# Reading a nanobody interface on Homalodisca lysozyme

Our target is a lysozyme from Homalodisca: MVPDGIDVTCLNETVDWSKVKAAGIKFAIARATQGANFVDNKFVENFNGMKSNGIKAGAYHYLEADQSVDRQVARIQVTLKKVDFDATNDVLAIVLEERFGPPIPPDVIADNLQGVLTALEKAYKKLYIYCNPNYWEEKVSWKKYDFSQYNLWITSLTNFAASPTIPTTWKDKGHVWWQYSMSGTVDGVVGFVHVNKSK

Our starting binder is this nanobody: QVQLQESGGGLVQPGGSLRLSCAASGSTFTIIIMGWYRQDPGKGRELVALIASPSRTLYAGSVKGRFTISRDNAKNTVYLEMSSLKPEDTAVYYCNAYGTGPDTDSYQFWGQGTQVTVSS

The two are predicted to dock like this:
């Protein structure tokens, strides 16, 4: 079965977006930034490739919850200005997952995430949160804020072929995108690629 | 400066297993990705596996299902668990880290390599 969408970074090297479209991919999302300082050097190429081939486009920011909210927001905005990002229709996702380094306290994670989202929601209409359900439930103080107001891009990779596990925050709303494998094969992408289904 | 120290290489029979380790130390750089490359004599370095977070890993097709990359945050160490080893896995394995400093420039850091030899 062909996936509905893919998510990519510079780790996927050069993507042939015309082949990706021909393979039946309907949406894609590319990493733009990580933390306050990192810009993905393939973001412009990837985002423009999606747009020019009629693939529904998105950008994501990998959150570094121990870094300044304002500096992360500024990095996102400067980077999105390098492409023709449609603030109404293109997806902007904040990726939250465990990373290298010391653990970050759950309150700090929630505060940073909310701060970034509050700043971005003034301009961007399709804001998504990406998370793993167990990490979200156990390592984020999600009760401090109403994160259900943002759309869910869930990653649930274990042997659940039928449906993902949904965190408490979104129990009534559900997910909009499901990353179900990190080992997909899609024509136009060298090696394995992260693959997604839309709800 | 990020310093990378590999260990765990050696001689193993086909079908055997090894665990490579790469300990990262030093520097105020934000490490975005760590991973493993390998190199046969006279050839370029070939990607083996990358890890950016527990849920963001990438494997070369030739090692999928046989190799697993993981990390230990407490030890600031990345591991490559290699199983079902084949003679064609023989190579020098290099740890790599990809990160950024305060100036938004991206940098790569390499270890000195550890030899893996798979032969009967």
């Amino acid at each position: 079965m062909v996936p509905d969408g893919i998510d990519v970074t510079c780790l996927n090297e050069t993507v042939d977006w015309s082949k990706v479209k021909a393979a039946g991919i309907k949406f894609a999302i590319a990493r733009a930034t990580q933390g306050a300082n990192f810009v993905d050097n393939k973001f412009v190429e990837n985002f423009n490739g999606m747009k020019s081939n009629g693939i529904k486009a998105g950008a994501y920011h990998y959150l570094e919850a121990d870094q300044s909210v304002d500096r992360q927001v500024a990095r996102i905005q400067v980077t999105l200005k390098k492409v023709d990002f449609d603030a109404t229709n293109d997806v902007l996702a904040i990726v939250l997952e465990e990373r290298f380094g010391p653990p970050i306290p759950p309150d700090v994670i929630a505060d940073n995430l909310q701060g970034v989202l509050t700043a971005l929601e003034k301009a961007y209409k399709k804001l998504y949160i990406y998370c793993n359900p167990n990490y979200w439930e156990e390592k984020v103080s999600w009760k401090k804020y109403d994160f259900s107001q943002y759309n869910l891009w869930i990653t649930s990779l274990t042997n659940f072929a039928a449906s993902p596990t949904i965190p408490t925050t979104w129990k009534d709303k559900g997910h909009v995108w499901w990353q179900y494998s990190m080992s997909g094969t899609v024509d136009g992408v060298v090696g394995f690629v992260h693959v997604n289904k839309s709800k | 400066q990020v310093q990378l120290q590999e260990s765990g290489g050696g001689l193993v029979q086909p079908g055997g297993s090894l665990r490579l380790s790469c300990a990262a130390s030093g520097s105020t750089f934000t490490i975005i990705i760590m991973g493993w490359y390998r190199q046969d004599p006279g050839k370029g370095r070939e990607l083996v596996a990358l890890i950016a977070s527990p849920s963001r890993t990438l494997y070369a097709g030739s090692v999928k299902g046989r190799f697993t990359i993981s990390r230990d945050n407490a030890k600031n160490t990345v591991y490559l668990e290699m199983s079902s080893l084949k003679p064609e896995d023989t190579a020098v394995y290099y740890c790599n880290a990809y990160g950024t400093g305060p100036d938004t420039d991206s940098y790569q850091f390499w270890g000195q390599g550890t030899q893996v030899t798979v032969s009967s």

Let's look at the site, numbering each chain sequentially rather than by an antibody scheme. The binder's CDR1 meets target L11, Q34, F38 and F100, and its framework also touches F100. CDR2 reaches target D7, L11, Y60, E97, M182 and H194, while CDR3 lies against target N37 and F38.

Every structure and binding outcome here is a computational prediction, not a measured result. We compare each variant with the current lead, initially the starting nanobody.

## T100S

After T100S, the binder is predicted to bind more loosely. In CDR3, T100 rests against the target's loop residues N37 and F38. With serine, the model cannot place the binder reliably, so we have no new contacts to read. Serine keeps the hydroxyl but lacks the methyl group, which may be what suits the neighboring aromatic ring.

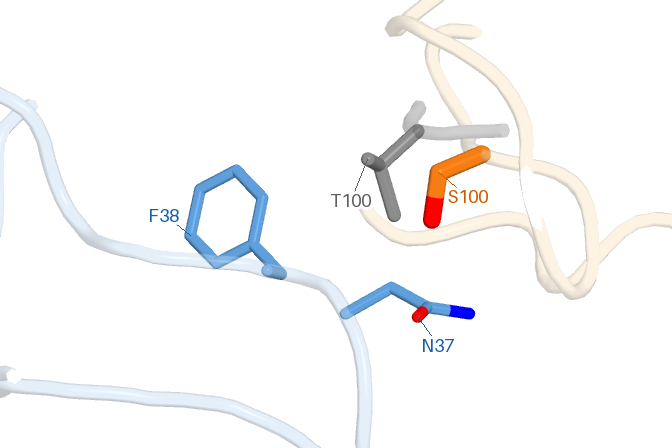
Binder mutation T100S is shown near target N37 and F38, with the old side chain gray, the new one orange and target residues blue. Each close-up shows one of several predicted models, with close polar atoms joined by dashes; the text follows the consensus of the predictions, so the two can differ.

## I32G and I33M

With I32G and I33M together, the modelled complex seems far more loosely bound. Both sit in CDR1, where I32 contacts target Q34 and F38, and I33 contacts target L11. The variant has no dependable pose. Glycine removes an entire hydrophobic side chain, a plausible cost, but this pair cannot tell us which mutation is responsible.

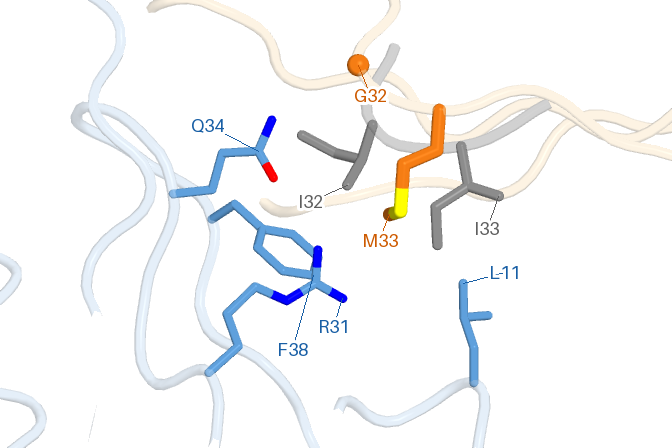
Binder mutations I32G and I33M are shown with target L11, R31, Q34 and F38.

## I33R

For I33R, the computed outcome is strongly negative for binding. We trade the isoleucine against target L11 for a long, charged side chain, and the binder's placement becomes uncertain. My inference is that a charge is poorly accommodated beside this leucine.

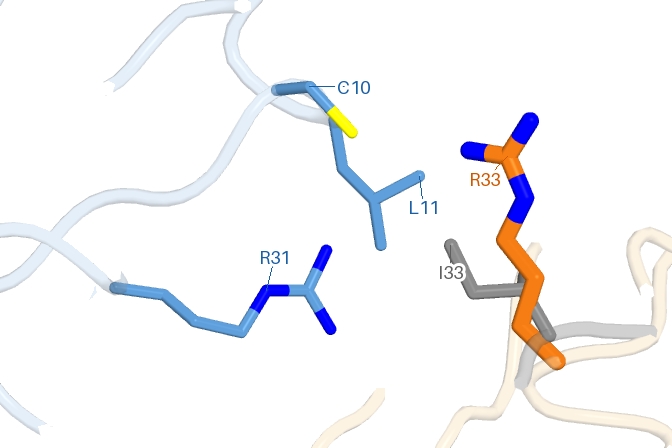
The I33R variant is laid onto the earlier design's pose, near target C10, L11 and R31.

## G101D

G101D is predicted to destabilize the complex. This CDR3 glycine only grazes target N37, yet aspartate leaves us without a trustworthy pose. So slight a contact hardly explains the loss. Perhaps the loop needs glycine's backbone freedom.

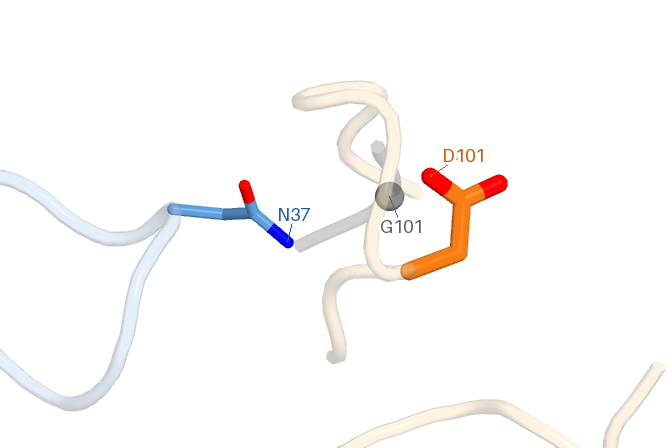
Binder mutation G101D is shown beside target N37.

## I33M and P102A

Engineered into the current lead, I33M and P102A tighten predicted binding. Binder residue 33 goes from packing against target L11 to brushing L11 and F100. In CDR3, the proline brushes target N37, while alanine brushes both N37 and target R71. Elsewhere, binder T30 gains contact with target E64, and binder T104 loses its packing on N37.

Flexible methionine and the removal of a rigid proline may let the loops settle differently, though neither can take the credit alone. We carry both forward.

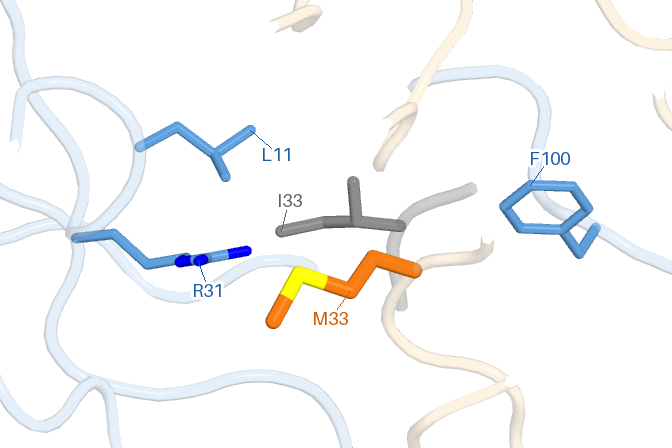
Binder mutation I33M is shown with target L11, R31 and F100.

## G101I

After G101I, the binder is expected to bind more loosely. In the current lead, binder G101 makes a backbone hydrogen bond to target N37, whereas isoleucine merely skims that residue. In the framework, N76 gains contact with target F100, and binder R71 loses its packing on target R99. Both a charged and a hydrophobic replacement fare worse, which suggests that this turn wants glycine itself.

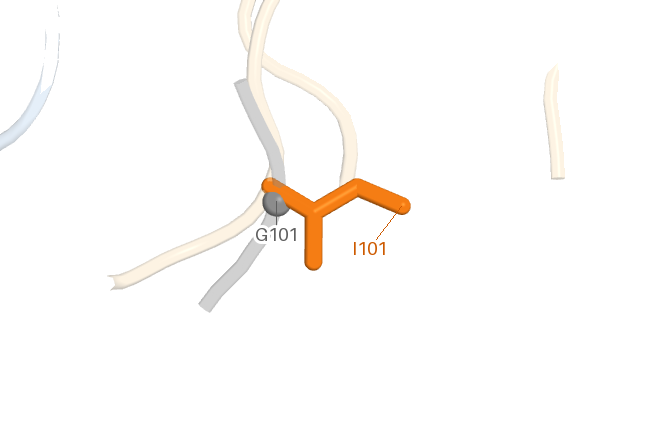
Binder mutation G101I is shown, with no target residue close enough to be drawn.

## T100W

With T100W, the modelled complex seems far more loosely bound. Threonine's contacts with target N37 and F38 give way to an unresolved pose, probably because the indole is too bulky. Since the smaller serine also loses ground, I read this as a closely sized fit.

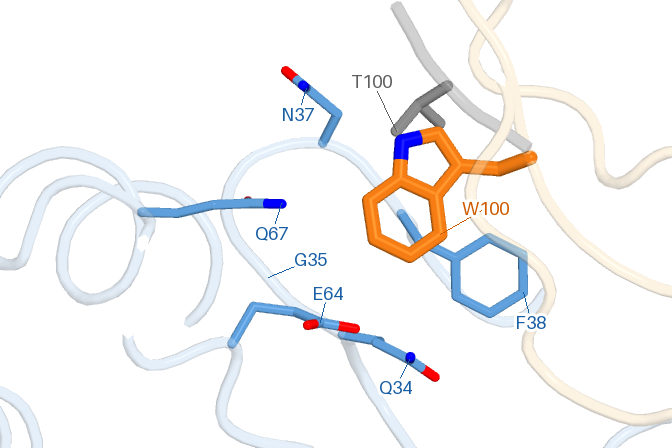
Binder mutation T100W is shown among target Q34, N37, F38, E64 and Q67.

## R56Q

For R56Q, the computed outcome is positive for binding. This CDR2 arginine forms a salt bridge with target D7, hydrogen-bonds to Y60 and H194, and lies against T9. Glutamine gives up the salt bridge and Y60, keeps T9 and H194, and adds packing on L11 and a hydrogen bond to D7's backbone.

Around it, binder A24, A52 and S53 gain contacts with target F100, L11 and Y62, respectively. Binder L50 loses target L11, and binder R71 loses contacts with target E98 and R99. A shorter, neutral side chain may seat CDR2 well enough to outweigh a salt bridge. R56Q joins the current lead.

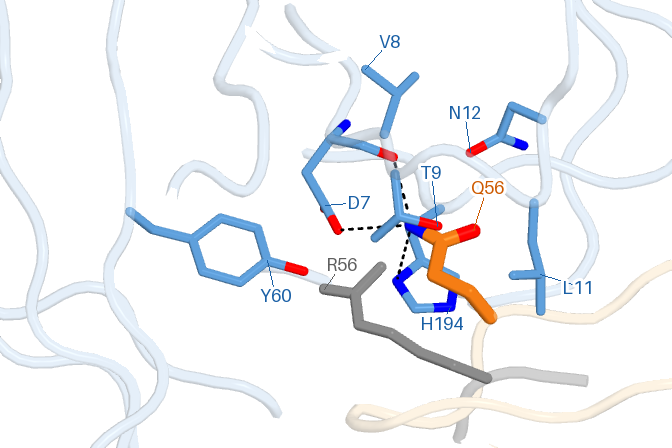
Binder mutation R56Q is shown with target D7, T9, L11, Y60 and H194.

## L58P and Y98V

L58P and Y98V together are predicted to destabilize the complex severely. In CDR2, L58 covers target L11 and E13, and in CDR3, Y98 leans on target F38. Neither replacement keeps a consistent contact. Binder N73 gains a hydrogen bond to target R99's backbone, but binder A24, A52 and P54 lose contacts with target F100, L11 and H194, respectively. Proline may distort the backbone, and valine lacks tyrosine's reach, but we cannot separate their effects. The current lead stays as it is.

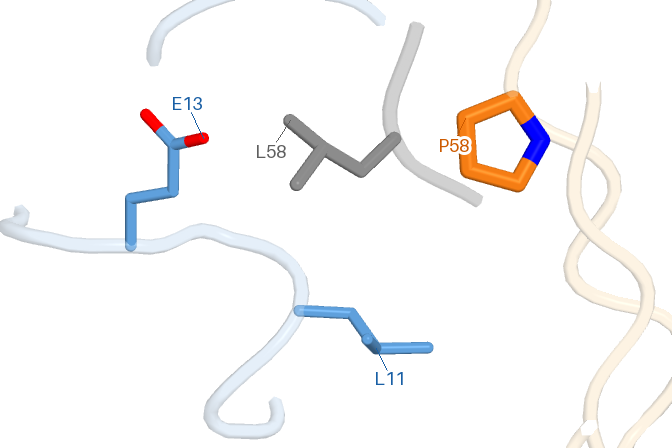
Binder mutation L58P is shown near target L11 and E13.

## P54E and T104Y

Engineered into the current lead, P54E and T104Y roughly preserve predicted binding. In CDR2, P54 sits against target Y60 and Y130, with a backbone hydrogen bond to H194. Glutamate instead forms a salt bridge with target R31, hydrogen-bonds to Y60, and packs against Y60 and Y62. In CDR3, tyrosine firms up threonine's faint contacts with target N37 and R75.

Meanwhile, binder S53 switches its hydrogen bond from target E97 to Q34. The gains and losses may cancel, and we keep neither mutation.

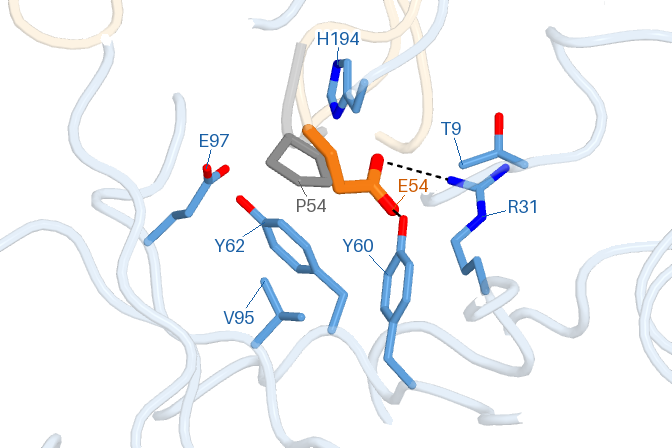
Binder mutation P54E is shown with target R31, Y60, Y62, E97 and H194.

## I32L and T104L

After I32L and T104L, the binder is predicted to bind much more loosely. I32 rests on target Q34 and F38, while T104 scarcely reaches target N37 and R75, and the variant has no reliable pose. Leucine branches differently from isoleucine, which could matter in a snug site. I suspect position 32, since both variants that alter it fare badly, but each carries a second mutation.

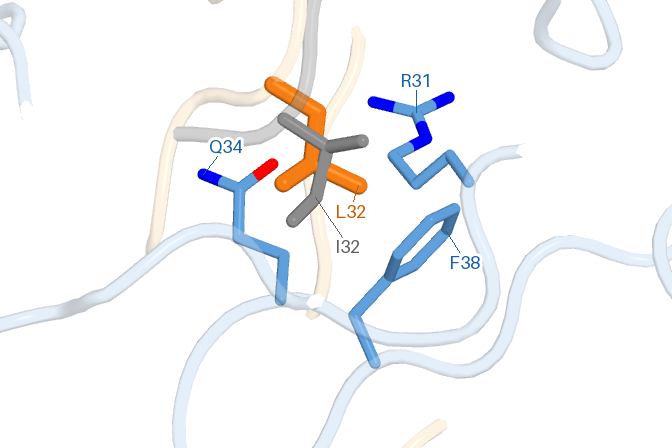
Binder mutation I32L is shown near target R31, Q34 and F38.

## S55G

With S55G, the modelled complex seems more tightly bound. This CDR2 serine touches target M182 and makes a backbone hydrogen bond to H194. Glycine keeps only the hydrogen bond, and binder N73 also loses its packing on target E98. Lost contacts do not explain a gain, so perhaps glycine relieves strain in the turn. We carry S55G forward.

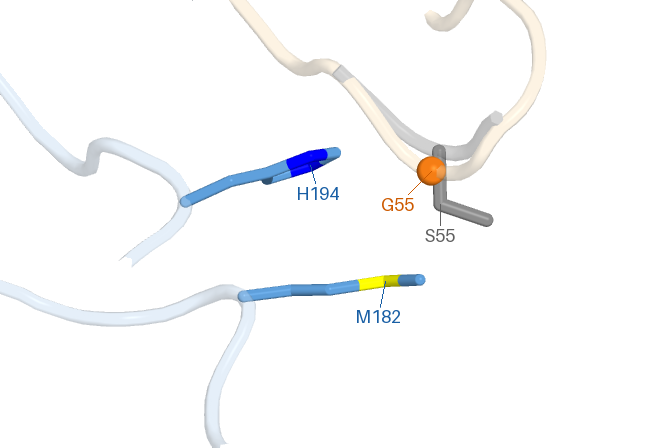
Binder mutation S55G is shown with target M182 and H194.

## T30S and M33F

For T30S and M33F, the computed outcome is essentially flat. In CDR1, T30 packs against target E64 and hydrogen-bonds to Q67, while serine keeps the packing and moves the bond to E64. Phenylalanine expands methionine's light touch on target L11 into packing against C10, L11 and F38, and binder L50 regains L11. So position 33 appears to have room for a ring, at least alongside T30S, but the added contact brings no net gain. The current lead stays.

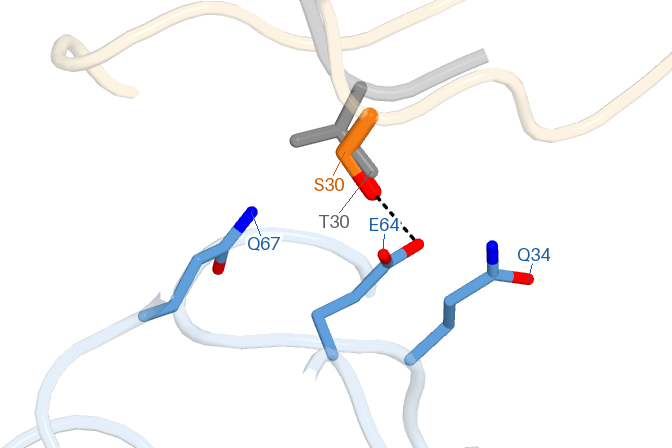
Binder mutation T30S is shown near target Q34, E64 and Q67.

## M34I

M34I is predicted to leave the complex about as stable as before. At this CDR1 position, methionine and isoleucine both sit against target F100. Either hydrophobic side chain seems to suit the ring, and we retain methionine.

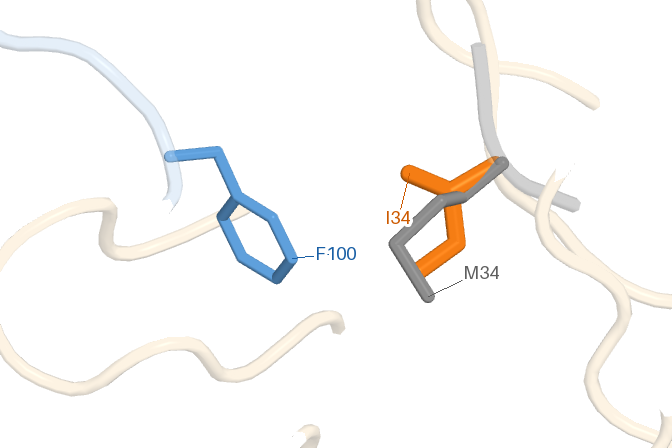
Binder mutation M34I is shown beside target F100.

## G55K

Engineered into the current lead, G55K sharply loosens predicted binding. Lysine reaches target M182 but loses glycine's backbone hydrogen bond to H194. Binder S53 gains a hydrogen bond to target Y62, and binder R71 gains a salt bridge with target E97, while binder N73 loses its hydrogen bond to E97. Glycine outperforms both serine and lysine, suggesting that the turn's fit against H194 matters more than touching M182. We keep glycine.

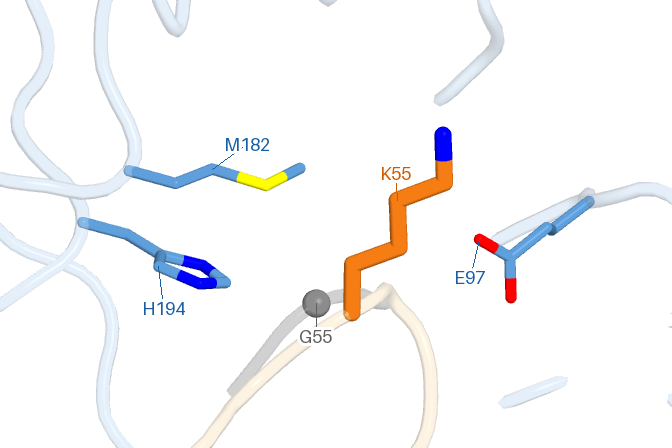
Binder mutation G55K is shown with target E97, M182 and H194.

## What this target wants

Our best design carries I33M, S55G, R56Q and P102A, and is predicted to bind far better than the start, with a confidently modelled interface.

Here is its sequence: QVQLQESGGGLVQPGGSLRLSCAASGSTFTIIMMGWYRQDPGKGRELVALIASPGQTLYAGSVKGRFTISRDNAKNTVYLEMSSLKPEDTAVYYCNAYGTGADTDSYQFWGQGTQVTVSS

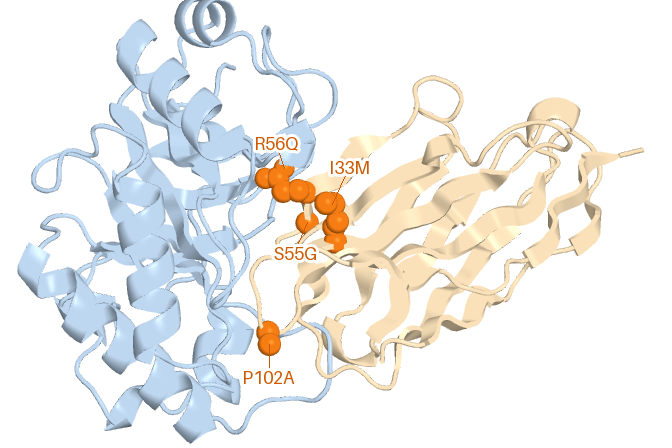
The final complex shows the target in pale blue and the binder in pale orange, with side chains that differ from the start as orange spheres.

The predictions favor a largely hydrophobic surround for target F100, supplied by binder A24, I31, M34 and V78 together with framework R71, N73 and N76. Isoleucine serves about equally well at binder position 34. Against target F38, they favor threonine at binder position 100 and, less certainly, isoleucine at 32. Beside that threonine, they favor G101, whose backbone bonds to target N37.

In CDR2, they favor glycine at 55 and neutral glutamine at 56, both hydrogen-bonding to target H194. Binder S53 bonds to target E97, while binder A52 and L58 cover target L11. Nearby, position 33 appears to accept several hydrophobic side chains.

The predictions argue against arginine at binder position 33, lysine at 55, serine or tryptophan at 100, aspartate or isoleucine at 101, and L58P combined with Y98V. Overall, they favor well-fitted side chains and glycine in these turns over simply adding contacts or salt bridges.